A binder for this site on a disease resistance protein from Panicoideae has to solve two chemical problems at once. It must satisfy the backbone hydrogen-bonding groups along a β-strand, and it must cover the leucine, proline and cysteine side chains in the neighbouring loops, with charged residues close by. All structures and binding effects here come from computation, not from measurement.

Target sequence: MPCLEKLQIDNCKLSCLPASLASTKRHTLRELYLYELTNMTHVENIPSVVKLDVFDCPELKKISGLSMMQKIRIVRGPKLEVLEGVAALDSLVLEDTTMDTLPDYLRAVNPRYLELYCNKKLHESSSSPGSSEWNKISHIRKRSIN

Starting minibinder, 63 residues: MNLKFDFSEDGKSKTIEVTLSDEVFDELIKKNGKLKIPVDDYIVEFEYKDDILYIEAYKKEEQ

In silico complex, binder last:
Amino acid sequence: MPCLEKLQIDNCKLSCLPASLASTKRHTLRELYLYELTNMTHVENIPSVVKLDVFDCPELKKISGLSMMQKIRIVRGPKLEVLEGVAALDSLVLEDTTMDTLPDYLRAVNPRYLELYCNKKLHESSSSPGSSEWNKISHIRKRSIN
Amino acid sequence: MNLKFDFSEDGKSKTIEVTLSDEVFDELIKKNGKLKIPVDDYIVEFEYKDDILYIEAYKKEEQ
Repeated sequence: MPCLEKLQIDNCKLSCLPASLASTKRHTLRELYLYELTNMTHVENIPSVVKLDVFDCPELKKISGLSMMQKIRIVRGPKLEVLEGVAALDSLVLEDTTMDTLPDYLRAVNPRYLELYCNKKLHESSSSPGSSEWNKISHIRKRSIN
Repeated sequence: MNLKFDFSEDGKSKTIEVTLSDEVFDELIKKNGKLKIPVDDYIVEFEYKDDILYIEAYKKEEQ
């Protein structure tokens, strides 16, 4: 009996994940890739997923309820305000050269590893001890700012 | 809309891919419809009802 392990959803007008993905019967799904979902506002209730990639989801505001999540990568998430319920998070990668400031939700997450790809101004401020941007991430043990 | 499903069975992996045109997707939503698309040994099933999209993918039953 085949087990679904990875799902990629590209370029559609979904406003939320299909409800069938939230079912406890979906315990085999491990990796979820969400690309160019122009109307998606929330990602939640995918308890078996350990790796989440989000790429160009411009209306995404909240990611929550991901108790098994270990790795998250977010590329250009301009409206993302809430990242919570990710207590097992090991690695967080944020890529956006257009952001002016680090998202405030970084204060509330504690991955072992944070990787940032950002513009030069934000690189300098987030690397400067005592700055407002540095203060958002100073609690995170291992940081790579690029 | 493009969907890519990676399944595993007995240590072997299988990938199936489905693309819905904008017209087909819009009609599915507008009519609260149901759509079954056979791909190889699998069926990918879409259903929209009560503002909720359901997507399932499963292996065809053999006779």

The binder's first strand pairs with target residues C3 to D10. Its helix reaches target K13, and its fifth strand lies against target L14, P18 and S20. Each variant mutates the running best, initially this starting design.

Predicted status of L3F/P38V: affinity is greatly diminished versus the running best. Binder L3, in the first strand, packs against target I9, while P38, in the third, has no steady contact. The variant finds no reliable binding pose. Phenylalanine may crowd the paired strands, or losing proline may disturb the fold.

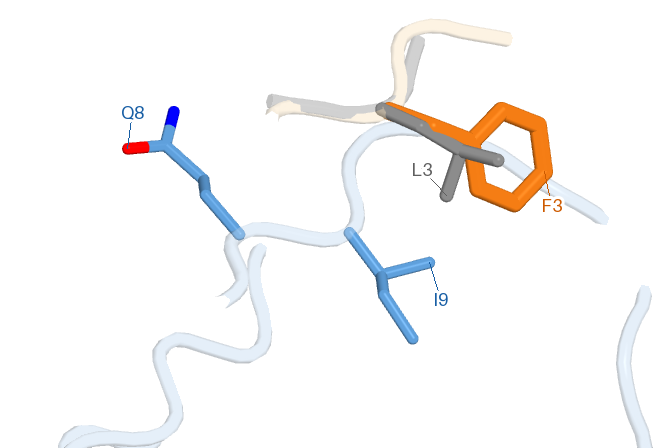
L3F beside target Q8 and I9, overlaid on the earlier pose, with the old side chain gray, the new one orange and target residues blue. The close-ups each come from a single predicted structure, whose polar contacts are dashed; the text follows the consensus of the predictions, so the two can differ.

With L3R/K59F, the binder is predicted to hold the target much more loosely. Arginine brings a charge to the nonpolar contact with target I9, and phenylalanine replaces the fifth-strand lysine that rests on target P2. Again no dependable pose emerges. Burying a charge is a plausible cost, though either mutation could be responsible.

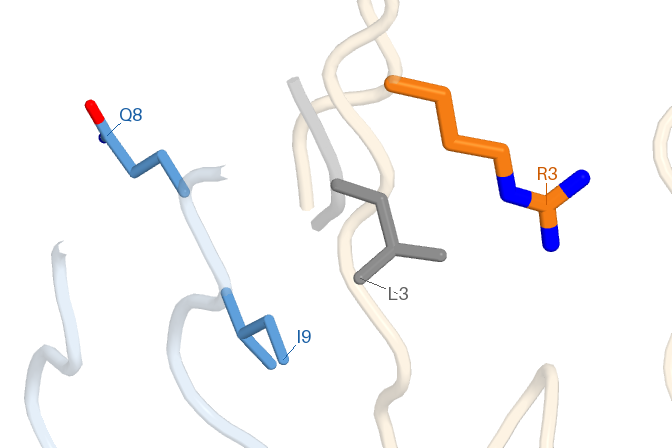
L3R near target Q8 and I9, overlaid on the earlier pose.

Predicted affinity after M1I/F25L stands below that of the running best. Binder M1 makes a backbone hydrogen bond with target N11 and packs against C12 and L14, while F25, on the helix, only grazes target K13 and L14. Both replacements remain hydrophobic, but the pose becomes uncertain, suggesting that shape matters as well.

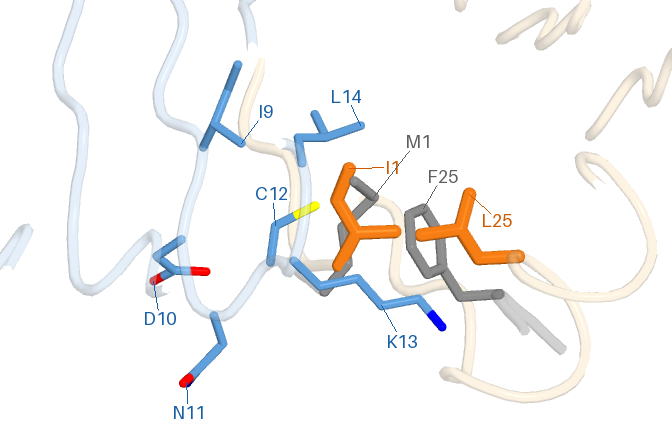
M1I and F25L beside target residues I9 through L14.

For E9D/L53I, computed affinity improves over the running best. In the fifth strand, I53 keeps leucine's contact with target L14, adds P18 and forms a backbone hydrogen bond with A19, against which binder Y54 now packs. Isoleucine's β-branching suits strands and may help seat this edge. The shorter D9, in the first strand, keeps target P2 but lets go of target M1. Binder S8 also loses its hydrogen bond to target E5, and binder E56 its salt bridge to target R26, so neither appears essential. Both mutations are carried forward.

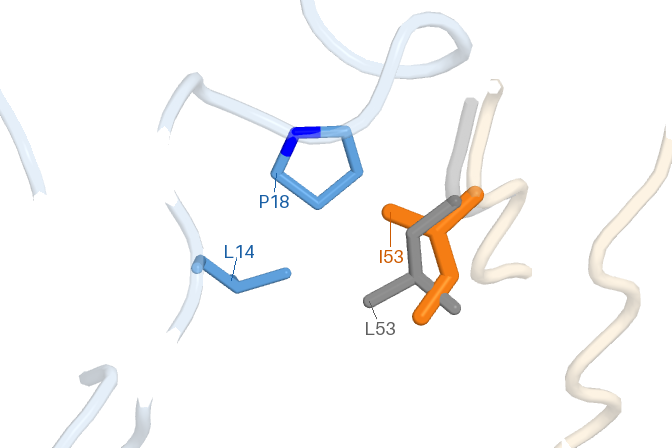
L53I with target L14 and P18.

M1N/D6E is predicted to bind far more loosely. Binder N1 trades packing on target L14 for a hydrogen bond to the K13 backbone, and E6, in the first strand, adds a salt bridge to target K6. Binder F25 settles against target C12 and K13, but I53 loses target P18 and A19. The new polar bonds, which compete with water, seemingly fail to repay these losses.

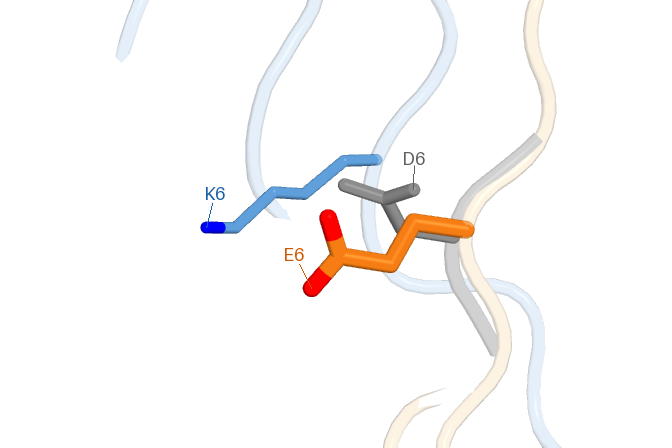
D6E next to target K6.

After M1N/F25Y, modelled affinity stands far below the running best. Asparagine removes the methionine that covers target C12 and L14, and tyrosine adds a hydroxyl near L14. Both make a nonpolar region more polar, but without a credible pose that explanation is tentative.

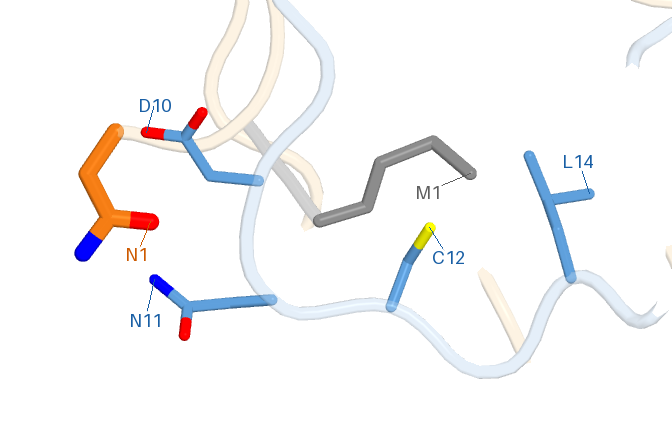
M1N near target D10, N11, C12 and L14, overlaid on the earlier pose.

The predicted status of L3Y/K4N is sharply diminished affinity, with no settled pose. Tyrosine puts a bulky ring where leucine meets target I9. Binder K4 pairs with target Q8 through its backbone, a role that asparagine, a poor strand former, may fill less well. Every replacement of L3 so far is larger, although none comes alone.

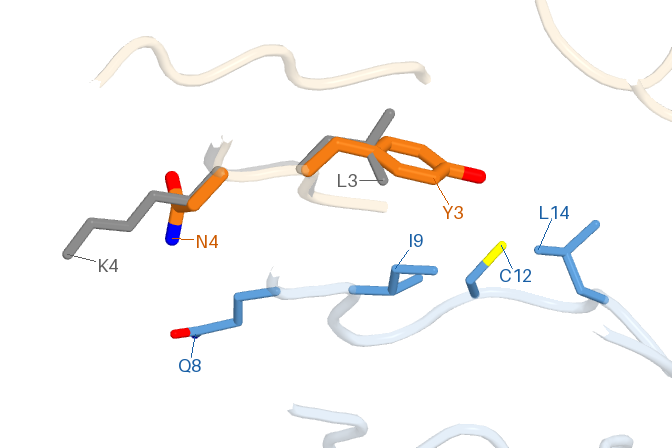
L3Y and K4N with target Q8, I9, C12 and L14.

N2R/F5I is expected to bind more loosely. Both first-strand positions keep their partners: R2 pairs with the backbone of target D10, gaining no salt bridge, and I5 packs on target L4 and L7. Yet the pose shifts. Binder D22 reaches target K13 and L14, while binder M1 loses its bond to target N11 and I53 loses target L14 and A19. A mutation can preserve its own contacts while distant ones give way.

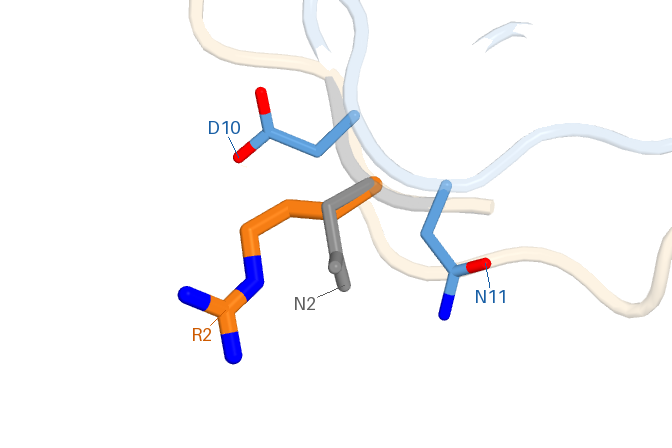
N2R beside target D10 and N11.

Computed affinity after M1Y/D9Y falls far below the running best. Rigid rings replace both the flexible methionine on target C12 and L14 and the small aspartate on target P2. The ends of the pairing strand may not accommodate them, but no trustworthy pose is available to show this.

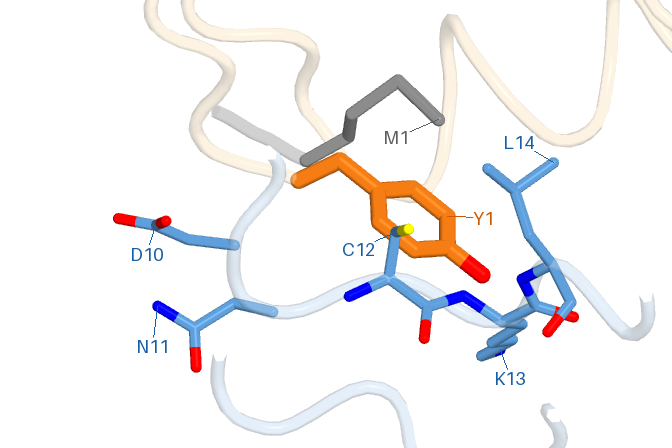
M1Y near target D10 through L14, overlaid on the earlier pose.

For K4I/E56K, predicted affinity is greatly diminished, and the binder's placement is uncertain. Isoleucine should be able to keep the backbone bond to target Q8, but it removes a positive charge near target D10. In the fifth strand, E56 only brushes target S20 and R26, and a lysine there could repel that arginine. Either charge change might matter.

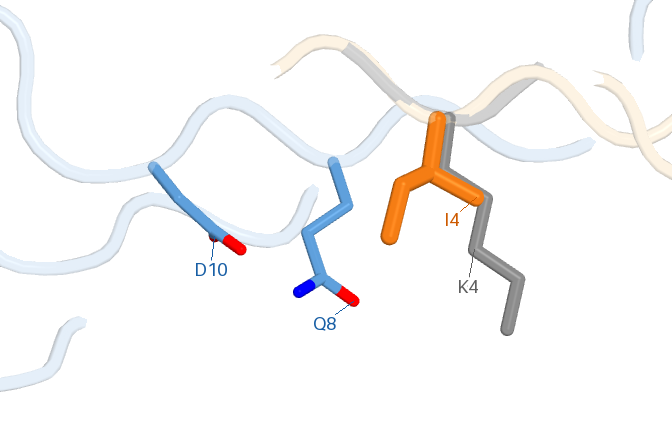
K4I with target Q8 and D10.

With I53W/I55T, the binder is predicted to grip the target more tightly. W53 retains target L14, P18 and the backbone bond to A19, extends to C12 and L17, and hydrogen-bonds to the C16 backbone. An indole seems well suited to this loop, offering a broad nonpolar face and an NH donor. T55 preserves isoleucine's contact with target P18 and backbone bond to S20. Binder F25 and Y48 now pack on target L14, while binder M1 releases N11 and L14. The contacts point toward tryptophan, though its effect is not isolated. Both mutations join the running best.

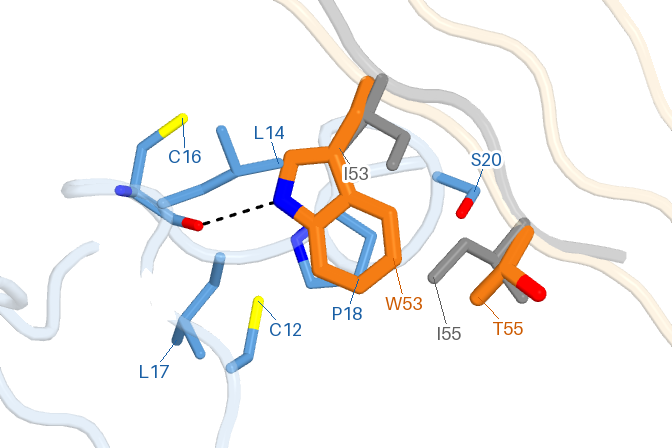
I53W and I55T with target C12, L14, C16, L17, P18 and S20.

Modelled affinity after F7W/Y48W stands far below the running best. W7, in the first strand, touches target P2, C3 and L4 just as phenylalanine does, and W48, in the fourth, still meets target L14. The larger rings find no new partners, and W53 loses target C12. Crowding is possible, but the contacts hardly explain so large a drop.

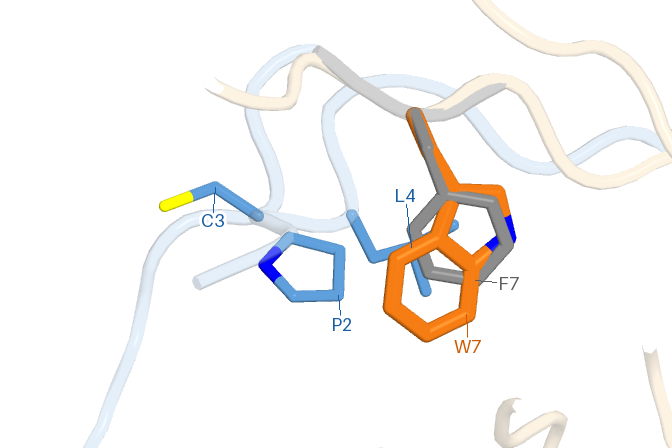
F7W against target P2, C3 and L4.

The computed status of M1N/V44A is much diminished affinity. Binder N1 keeps target C12 and bonds to the N11 and K13 backbones. However, Y48 leaves target L14, and W53 loses both target C12 and its bond to C16. Position 44, in the fourth strand, has no steady target contact either way, so shrinking it may weaken internal support. Every variant containing M1N fares badly, which also casts suspicion on asparagine.

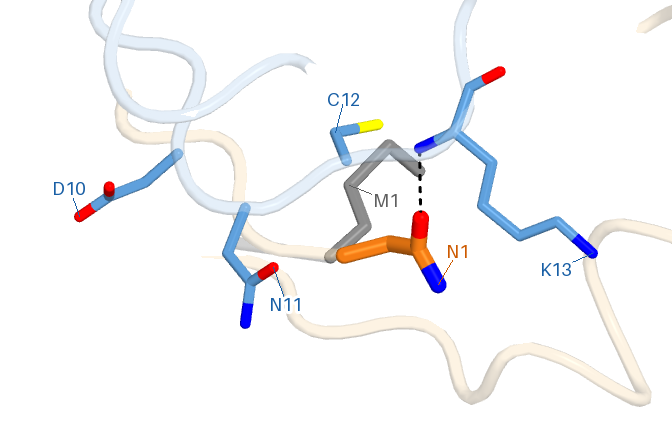
M1N beside target D10, N11, C12 and K13.

D9E/K59P is predicted to bind about as well as the running best, which stays unchanged. Binder D9 by now hydrogen-bonds to the backbone of target M1 and touches P2. Glutamate does both and adds packing on that methionine, while binder S8 regains its bond to target E5. Proline at 59 keeps lysine's contact with target P2, suggesting that this contact needs no charge.

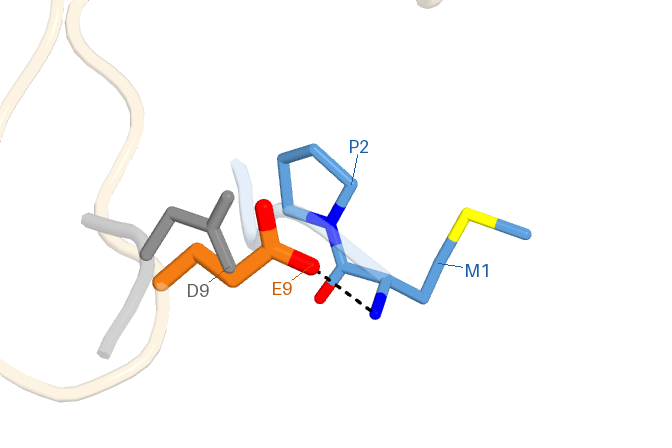
D9E with target M1 and P2.

Predicted affinity after D9E/F25Y stands far below the running best. E9 makes the same contacts as in the preceding variant, which directs suspicion to the helix. There F25 covers target C12, K13 and L14, whereas Y25 keeps only L14. Binder M1 recovers target N11 and L14, but Y48 loses L14 and W53 loses C12. The hydroxyl may disrupt this cluster of rings.

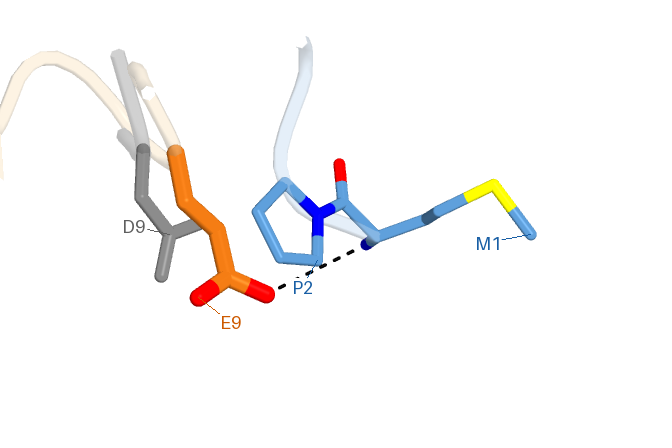
D9E beside target M1 and P2.

For D9N/F25Y, expected affinity is diminished. Neutral N9 keeps the backbone bond to target M1 and packs on M1 and P2. Y25 touches target L14 and L17 but again gives up C12 and K13, and binder D26 loses its salt bridge to K13. The repeated loss suggests that phenylalanine fits this spot better.

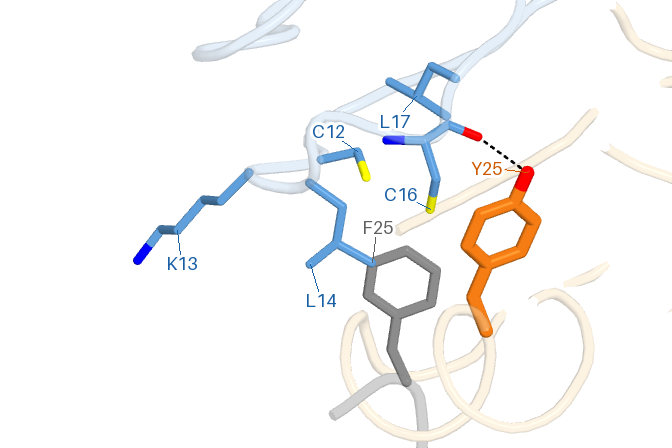
F25Y with target C12, K13, L14, C16 and L17.

I29V/I52L is modelled to bind much like the running best and is not carried forward. On the helix, the shorter valine nearly loses isoleucine's contact with target L14. In the fifth strand, L52 packs on target A19, which I52 scarcely reaches. These small changes may cancel, or may both matter little.

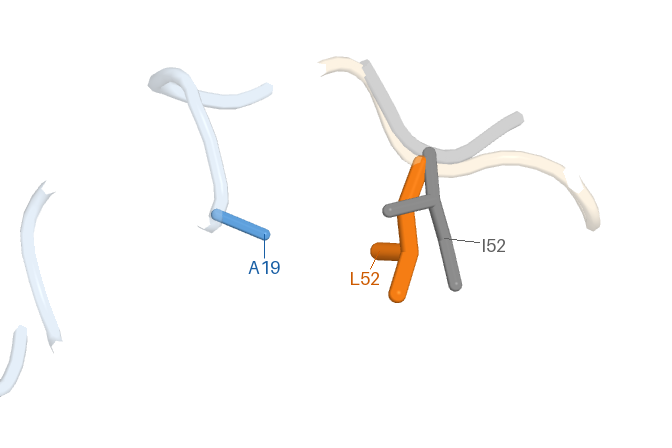
I52L next to target A19.

Computed affinity after F25Q/T55K stands far below the running best. Q25 abandons target C12, K13 and L14 and merely grazes N11. K55 loses threonine's packing on target P18 and backbone bond to S20. Binder Y48 also leaves target L14, and W53 loses C16 and L17. Long polar side chains on either side of the tryptophan seem to loosen the whole patch.

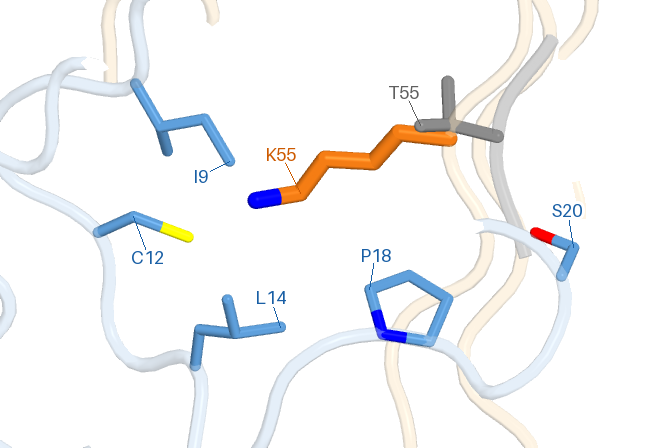
T55K with target I9, C12, L14, P18 and S20.

The best design overall carries E9D, L53W and I55T relative to the start. It is predicted to bind far better, with a confidently modelled interface.

Final sequence: MNLKFDFSDDGKSKTIEVTLSDEVFDELIKKNGKLKIPVDDYIVEFEYKDDIWYTEAYKKEEQ

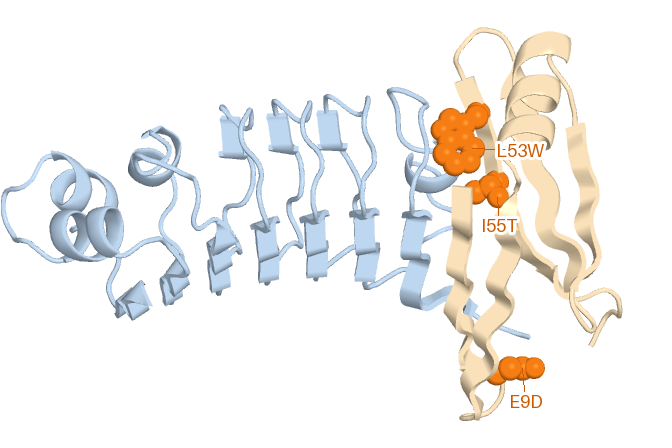
The final complex, with the target pale blue, the binder pale orange and side chains that differ from the start as orange spheres.

The predictions favor a binder whose first strand pairs with target C3 to D10 and presents hydrophobic side chains of the original sizes: M1 on target C12, L3 on I9, F5 on L4 and L7, and F7 on P2, C3 and L4. They also favor an aromatic cluster around target L14, with W53 spanning the loop and bonding to its backbone, supported by F25 and Y48. A compact, β-branched residue at binder position 55 suits target P18 and S20, and binder D26 supplies an acid for target K13. Acidic residues of either length fit position 9, and positions 29, 52 and 59 show some tolerance.

Because mutations come in pairs, the cautions are inferences. The predictions argue against replacing binder M1, enlarging L3 or F7, adding polarity at position 25, placing lysine at 55, or accepting extra polar bonds at the expense of packing across the target's C12 to P18 loop.